User: A tryptophan on one of this target's helices lies against both helices of my binder. What surrounds it? The target is a peptide ABC transporter substrate-binding protein from Pseudomonas, possibly one domain of it.

Target: MTWSAEQQRLSEEAATWHLRLQAEDCSAAERDAFNAWCAQDPRHLAEYQAIETLWGLAGHLPPTPAQFRPRLRRRRLLRLSCALATCCGLWLAGWYGGLLPSSVRYYGATAGMQQISLPDGSQVSLNTHTSLFYGDFIDRRDLYLPAGQAFFEVHHDRFHPFTVKTRQGEIRVTGTRFDVWNTGNDLIVTVAEGRVRVTPEGRTQVVELTAGMQARYLAGHGPEIRHTDVQALLAWRQGQLVLDGQSLGEVLPLIGRYLERDVRVADAQAAAMRPGGIYSVAALEKLLYQLPKILPVEVTTQQDGSVLVASRYKAL

Starting 63-residue minibinder: SEVERMARRVFALALAWSRLRAAELERQAREGPDTEPARRRSRQLERDLEKIMALMAFVDSLQ

In silico complex, binder last:
């Protein structure tokens, strides 16, 4: 993403005004300052209106205020101004500013795994096609993971809880090592070390996870709680898949998640096979189609792009 | 392009939100978080964040 510094400053000013004017506590002095800011340059109002339109997209809101007729708007503004002036006068006396966040950052990985360091000292491994937004606040650390997979090694700080936010729920920790995989419809949380609290969207029940545990929220249902081999699941951080005693039935769904493909095992005989070794995540598709050279299986690619692995067992 | 302009604007909203959140947290540290005005402001900030996150996800899906 590349923007001129001038364009970025204009967008930031307009966004600040938009959020400030949306607040119930917006003063008459702030409204006057906004009107003055709009009068300085026609591009100021234009950018504000563009942000207002974008904001409406998120909420499916009615058309922008620019569509209001001046006569009707004036009557409404008169009544609102009288009520707001009284409230603003009392409120301005009590209003007090605070500290800005120490950092606000965006991170994205599009062409492979990326290791990043957050301003709080936490380490995050981003898998391919993963992005996140991080905010470090005075009393907390907030992170939004809209899609993808990330492994978090959170710097221990009990006074600044670390929260990973998704549409499926929130994952709250104070200093743990855990994996979050958000596929859009599903949320999978795996704990390597420490304690993790998961609060599903729209619920007040908190699910607590400890080392070796995994919570699975599939299509908004769940959670399904299970124990899993965390070290094998997390080897992707070194660009590797470690096979050490796992069955093919456990491994193939894992390979499918890394390849973003549906990979299935067709029968119990194939599922019970136990391949070993250390394989590059970058070469997993090649490994998948070379399985028949290593094991007595057949690998078939379906028309929808999914992959089926079946035993070549012919006779009793 | 239009997607790049949307991304710039969504990022600007996230930054503006962060500044307002920090101001509210400082205010609550001095005045206490358990007043009705403070709860209302916090709920508004949460709703605004949800919209910004939705816009971030939407823009990301177009790239």
């Amino acid at each position: 993403m590349t923007w001129s510094a001038e364009q970025q400053r204009l967008s930031e000013e307009a966004a600040t005004w938009h959020l400030r004017l949306q607040a119930e506590d917006c003063s008459a002095a702030e409204r006057d300052a906004f009107n003055a800011w709009c009068a300085q340059d026609p591009r100021h109002l234009a950018e504000y209106q563009a942000i207002e339109t974008l904001w409406g997209l998120a909420g499916h809101l009615p058309p922008t205020p620019a569509q209001f007729r001046p006569r009707l708007r004036r009557r409404r503004l008169l009544r609102l101004s009288c009520a707001l002036a009284t409230c603003c006068g009392l409120w301005l006396a009590g209003w007090y500013g605070g500290l800005l966040p120490s950092s606000v950052r965006y991170y994205g990985a599009t062409a492979g795994m990326q290791q990043i360091s957050l301003p709080d000292g936490s380490q995050v491994s981003l898998n391919t096609h993963t992005s996140l937004f991080y905010g470090d606040f005075i009393d907390r650390r907030d992170l939004y993971l809209p899609a993808g997979q990330a492994f978090f090694e959170v710097h221990h700080d009990r006074f600044h809880p670390f929260t990973v936010k998704t549409r499926q729920g929130e994952i709250r920790v104070t200093g743990t090592r855990f994996d979050v995989w958000n596929t859009g419809n599903d949320l999978i949380v795996t704990v390597a070390e420490g304690r993790v609290r998961v609060t599903p969207e729209g619920r007040t029940q908190v699910v607590e996870l400890t080392a070796g545990m995994q919570a699975r929220y599939l299509a908004g249902h769940g959670p399904e709680i299970r124990h899993t081999d965390v070290q094998a699941l997390l080897a992707w951080r070194q660009g590797q898949l470690v096979l050490d005693g796992q069955s093919l039935g456990e491994v193939l769904p894992l390979i499918g998640r890394y390849l973003e493909r549906d990979v299935r095992v067709a029968d119990a005989q194939a599922a019970a096979m136990r391949p070993g070794g250390i394989y590059s995540v970058a070469a997993l598709e090649k490994l998948l189609y070379q399985l028949p050279k290593i094991l007595p299986v057949e690998v078939t690619t379906q028309q929808d792009g999914s992959v089926l692995v079946a035993s070549r067992y012919k006779a009793l | 392009s239009e997607v790049e302009r949307m991304a710039r604007r969504v990022f600007a909203l996230a930054l503006a939100w962060s500044r307002l959140r920090a101001a509210e947290l400082e205010r609550q540290a001095r005045e206490g978080p358990d007043t009705e005005p403070a709860r209302r402001r916090s709920r508004q900030l949460e709703r605004d964040l949800e919209k910004i996150m939705a816009l971030m996800a939407f823009v990301d899906s177009l790239q």

Expert: That is target W55, in a hydrophobic patch with L19, I51 and L54, flanked by charged E12, R20 and E47. The binder covers it with L13 from helix 1 and D48, K51 and I52 from helix 2. All structures and binding effects here are computed, not measured.

User: Call the best design so far the parent, with mutations always in the binder. What about R19A and L49F? R19 grazes target E12, and L49 has no stable contact.

Expert: Predicted affinity is about level, so the parent stays. The pose shifts, but neither new side chain settles against the target, which probably explains the indifference.

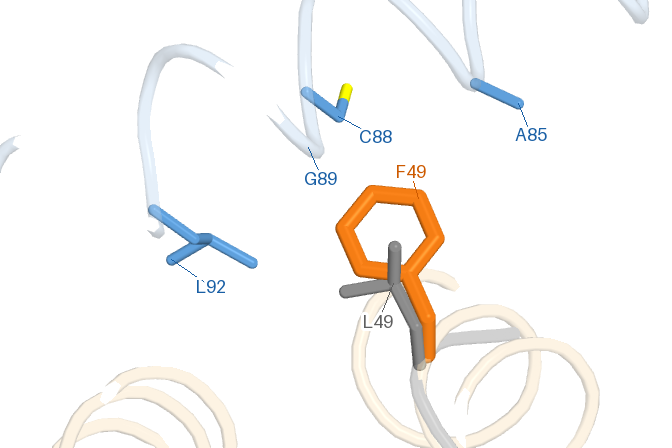
L49F near target A85, C88 and L92, with the old side chain gray, the new one orange and target residues blue. Throughout, dashed lines are the polar contacts of just the one model drawn; the text goes by what most predictions agree on, which may be fewer bonds.

User: And S18H, L20Q and M53I? S18 brushes target F133, L20 rests on target L19 and R20, and M53 is free.

Expert: The variant ties in silico and is not kept. H18 makes no contact and Q20 only skims target L19, while I53 meets target T64, F68 and P70, and binder E50 pairs with target R69. Gains and losses may cancel.

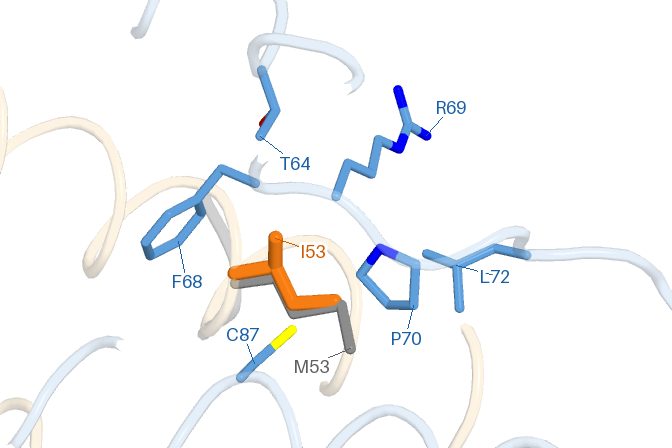
M53I with target T64, F68 and P70.

User: What of R8F, R30M and M53L? Only R8 is engaged, lying along target W3, Q7, Q8 and S11, hydrogen-bonding to S11 and pairing with E47.

Expert: Predicted binding hardly changes, and the parent stands. F8 still covers target W3, Q8 and S11, and the other two touch nothing. The ring's packing may offset the lost polar bonds.

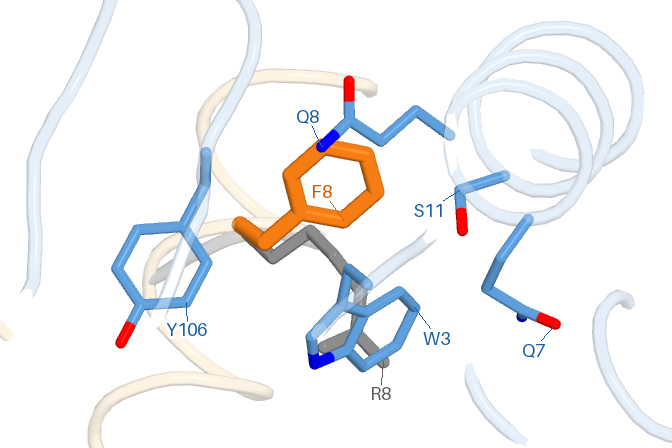
R8F among target W3, Q7, Q8 and S11.

User: Suppose L20T replaces the leucine on target L19 and R20, while E26S changes a residue with no contact.

Expert: The prediction is a draw, so neither is adopted. T20 barely reaches target L19, and S26 stays free. As with glutamine, the leucine's packing seems dispensable here.

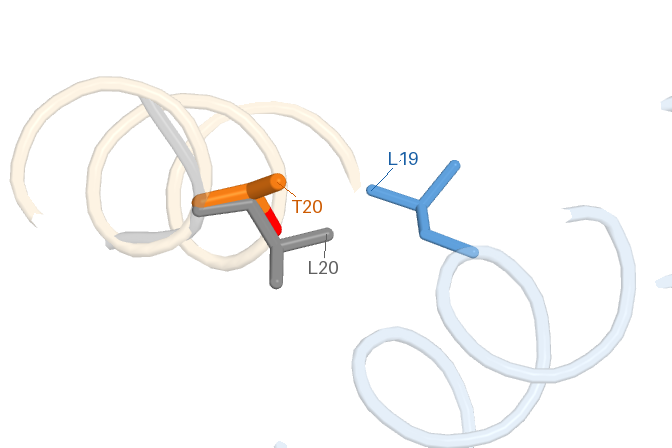
L20T beside target L19.

User: How about E31L and R41H? E31 has no partner, and R41 just reaches target D25.

Expert: Predicted affinity holds steady, as does the parent. L31 stays unengaged, H41 hydrogen-bonds to target D25, and binder W17, D48 and L49 pick up packing. The contacts don't explain why this brings no gain.

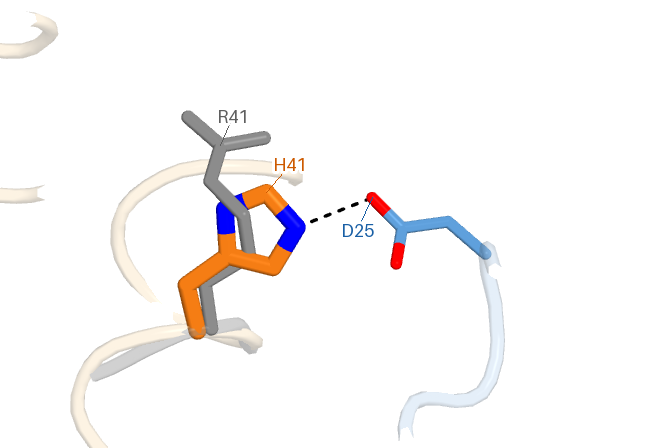
R41H with target D25.

User: What happens with R5F and L15K? R5 makes no lasting contact, and L15 leans on target E12.

Expert: Predicted affinity increases, and this variant becomes the parent. In a different pose, F5 lies against target M1 and W3, while K15 keeps the packing on target E12 and adds a salt bridge. Lysine suits an acidic neighbor, offering both a greasy stem and a positive tip, but either mutation could be responsible.

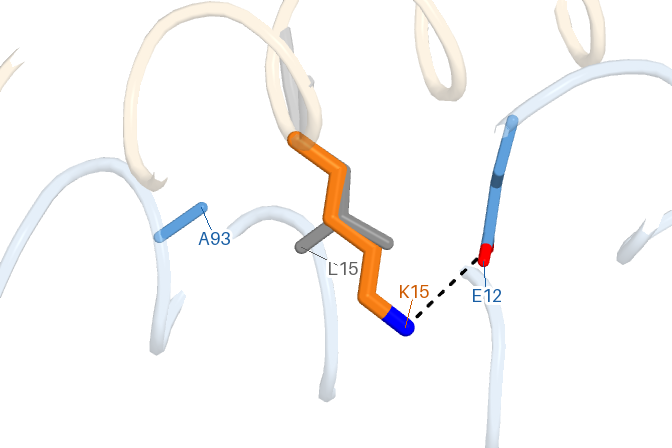
L15K with target E12.

User: Then F5G and A57V? F5 covers target M1 and W3, and A57 is unengaged.

Expert: The two designs are level in the prediction, so the parent remains. G5 loses those contacts, V57 finds target T64 and F68, and binder R8 hydrogen-bonds to target S11. Either the phenylalanine contributes little or the new contacts compensate.

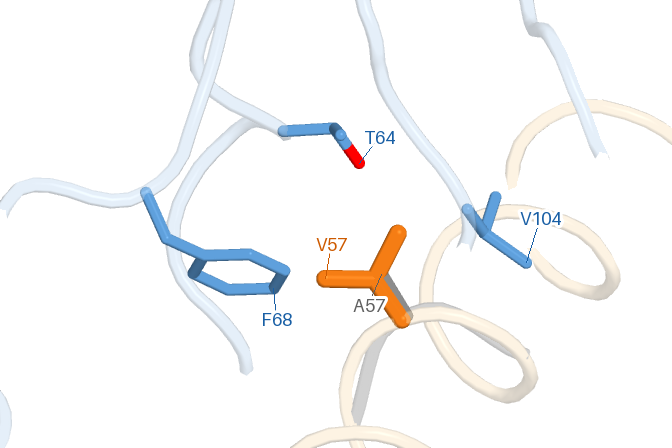
A57V near target T64 and F68.

User: What about R8M and D48I? In the parent, R8 sits on target W3, and D48 on target L19 and W55.

Expert: The pair is predicted to impair binding and is dropped. M8 touches target W3 and Q7, and I48 keeps the aspartate's neighbors, while binder R9 slips off target W3. Extra hydrophobicity apparently isn't enough, though the contacts don't single out a cause.

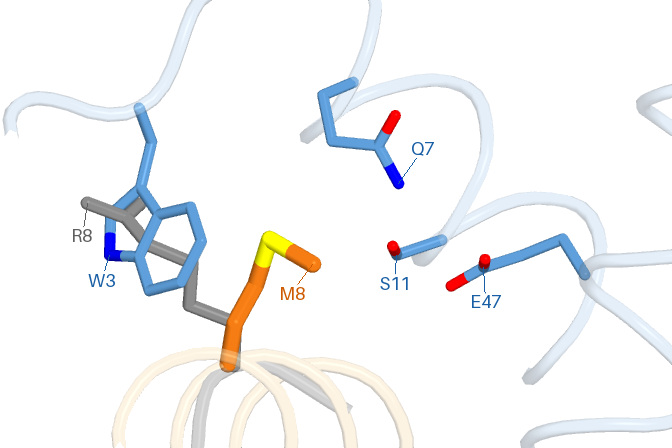
R8M with target W3, Q7, S11 and E47.

User: And A23E, D48Q and D60N? A23 is free, D48 rests on target L19 and W55, and D60 pairs with target R76.

Expert: This variant outperforms in silico and is the new parent. E23 forms a salt bridge with target R20. Q48 keeps the packing and hydrogen-bonds to target Q22 and the backbone of L19, and binder Q44 also bonds to target Q22. Glutamine is longer than aspartate and can donate hydrogen bonds, which plausibly suits this polar rim. N60 gives up its salt bridge, and no mutation is isolated.

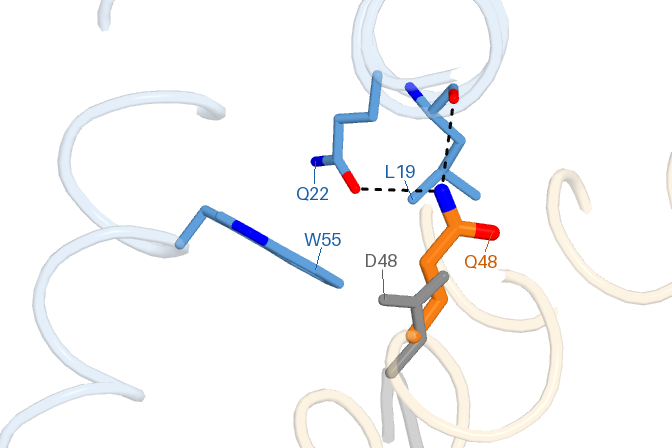
D48Q with target L19, Q22 and W55.

User: Consider P33V and I52V. P33, in the loop, grazes target R79, and I52 lies on target W55.

Expert: Predicted affinity is essentially unchanged, and the parent is retained. V33 has no contact, while V52 still reaches the tryptophan, so a smaller branched side chain seems sufficient.

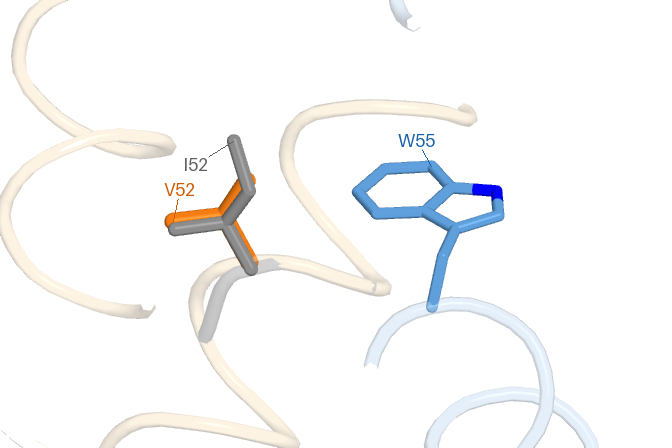
I52V against target W55.

User: What do R9Y, A16R and R40A do? R9 lies across target W3, A50 and I51 and pairs with E47. A16 sits on target A15 and T16, and R40 brushes target E24.

Expert: Predicted affinity falls sharply, so all are discarded. Y9 keeps much of the packing but offers target E47 only a hydrogen bond. R16 spreads onto target E12, A40 touches nothing, and binder F5 leaves target M1 and W3. The lost salt bridge is one suspect, and bulk in alanine's close-fitting spot is another.

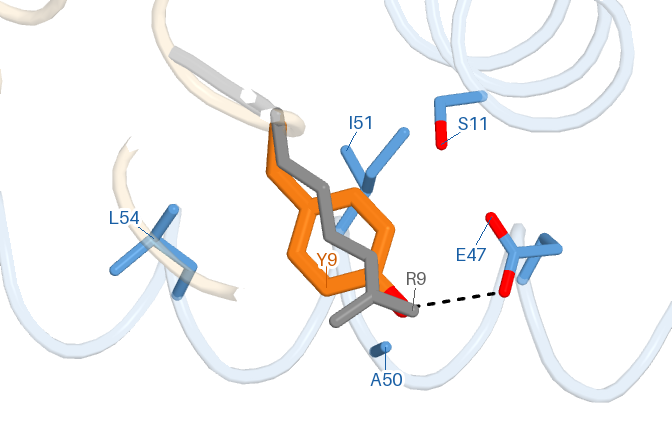
R9Y among target S11, E47, A50 and I51.

User: How do L20E and R43E fare? L20 rests on target L19 and R20, and R43 has no partner.

Expert: They come out behind in the prediction and are not kept. E20 pairs with target R20 but leaves L19, binder Q48 loses its bond to that leucine's backbone, and E43 stays free. Since neutral polar residues are tolerated at 20 in the starting design, charge may be the trouble, with binder E23 already serving that arginine.

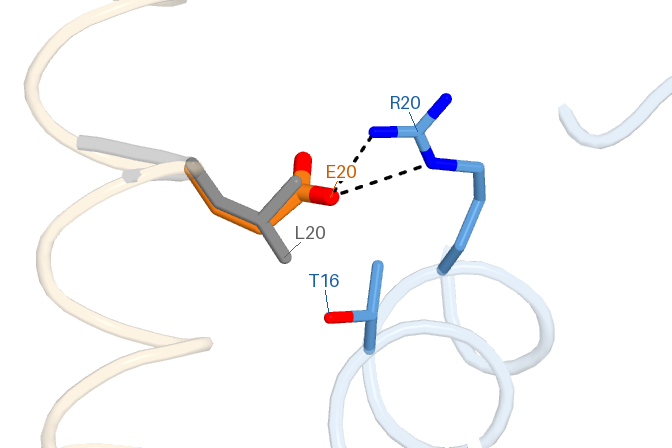
L20E with target T16 and R20.

User: What about R9L, R21Y and Q48D? R9 pairs with target E47 and packs nearby, R21 skims target R79, and Q48 lies on target W55 while bonding to L19 and Q22.

Expert: Predicted affinity decreases greatly, leaving the parent in place. L9 packs against target A50, I51 and L54 without a salt bridge, and D48 loses the hydrogen bonds. Y21 bonds to the target backbone from L77 to R79, but those polar losses probably outweigh it.

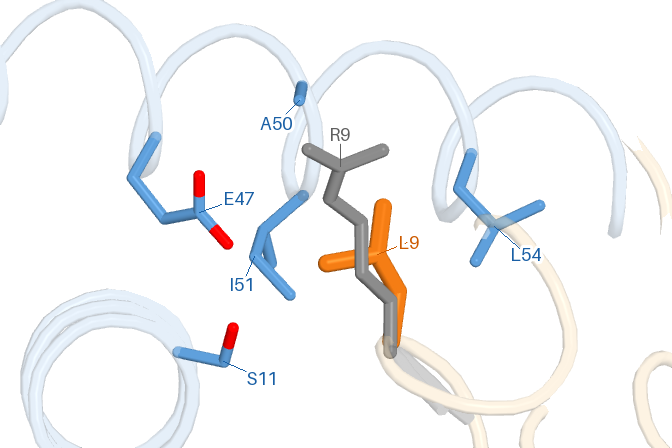
R9L with target E47, A50, I51 and L54.

User: And R8S, L49H and E50S? R8 touches target W3, L49 touches target A85, and E50 pairs with target R69.

Expert: The variant underperforms badly in silico and is set aside. S8 still meets target W3, but H49 and S50 lose their partners, and binder F5 leaves target M1. Giving up hydrophobic packing and a salt bridge together may account for it.

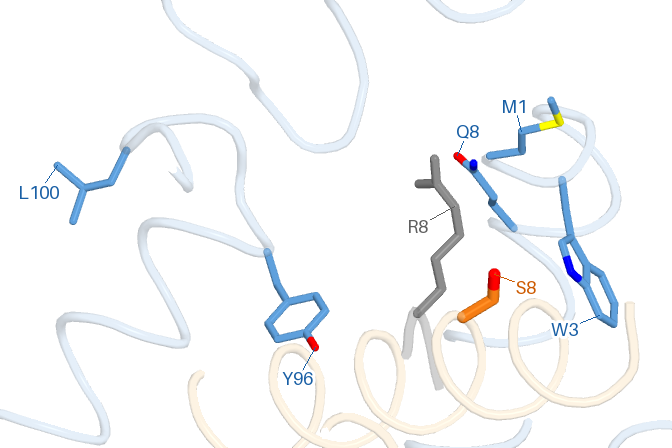
R8S near target M1, W3 and Q8.

User: What follows from R21A and Q44Y? R21 skims target R79, and Q44 hydrogen-bonds to target Q22.

Expert: Predicted affinity falls, and the parent stays. A21 grazes target L77 and S81. Y44 bonds to target Q22 and packs on it and A23, but binder Q48 loses its own bond to that glutamine. The ring may displace a useful partner.

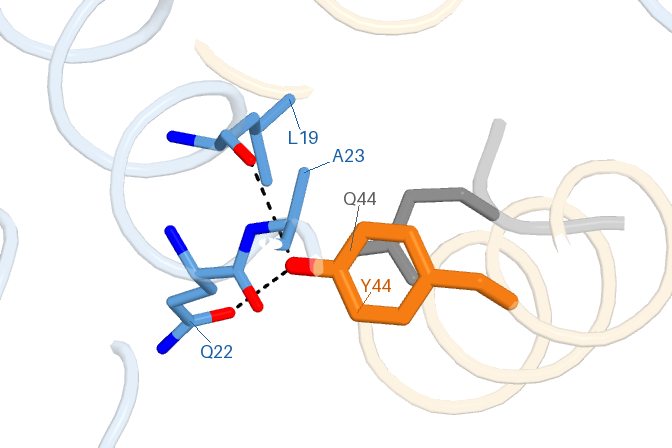
Q44Y with target L19, Q22 and A23.

User: How about K51L and L55F? K51 lies on target W55 and A58, and L55 on target L54 and A58.

Expert: These are predicted to impair binding, so neither carries forward. L51 keeps only target W55, while F55 extends to target L57 and L61. Leucine may lack lysine's reach, or the ring may disturb the fit despite touching more.

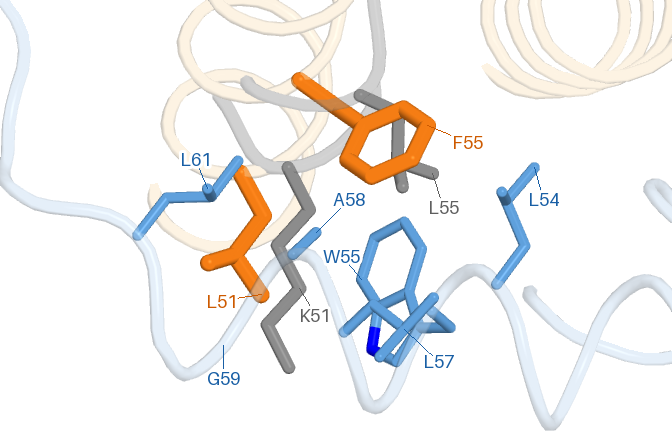
K51L and L55F with target L54, W55, L57, A58 and L61.

User: And L13I, R21K and L49E? L13 nestles among target A15, L19, I51 and W55, R21 skims target R79, and L49 touches target A85.

Expert: The variant comes out behind in the prediction and is dropped. I13 no longer reaches target L19, and K21 and E49 have no stable contacts. Isoleucine's earlier branch may fit the patch less well, though the loss at 49 could matter as much.

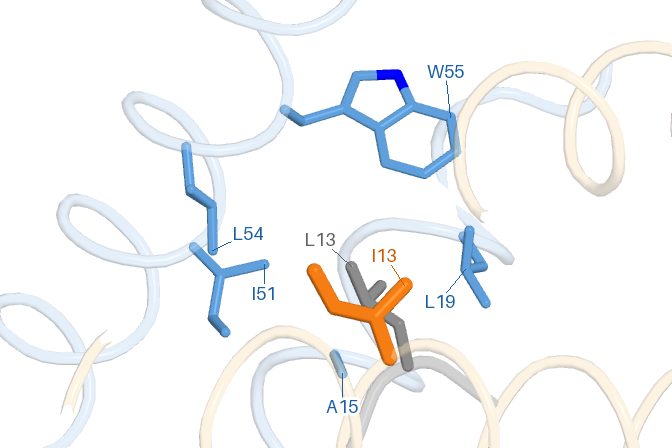
L13I among target A15, L19, I51 and W55.

User: Which design is best overall?

Expert: The one carrying R5F, L15K, A23E, D48Q and D60N. Its predicted binding is far better than the starting design's, and its interface is modelled with confidence.

Final sequence: SEVEFMARRVFALAKAWSRLRAEELERQAREGPDTEPARRRSRQLERQLEKIMALMAFVNSLQ

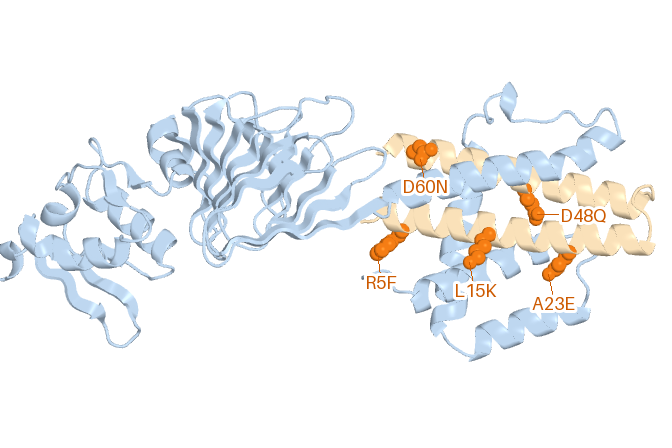
The final complex, with the target pale blue, the binder pale orange and side chains that differ from the start as orange spheres.

User: So what does this target want from a binder?

Expert: The predictions favor a snug hydrophobic center with a matched polar rim, though mutations always come in groups, so each assignment is an inference. In the center, they favor binder L13, the long stem of K51 and isoleucine or valine at 52 around target W55, with L55 on target L54. They also favor small A16 against target A15 and T16, and a hydrophobic residue at 49.

On the rim, they favor binder R9 for target E47, K15 for target E12, E23 for target R20 and E50 for target R69, with glutamines at 44 and 48 bonding to target Q22. Binder R8 and F5 cover target W3, although each can be replaced in some settings without a predicted cost.

The predictions argue against losing the charge at 9 or 50, shortening Q48, putting an acid at 20, or adding bulk at 16, 44 or 55. Extra contacts alone do not reliably raise predicted affinity, especially when they cost an existing salt bridge or hydrogen bond.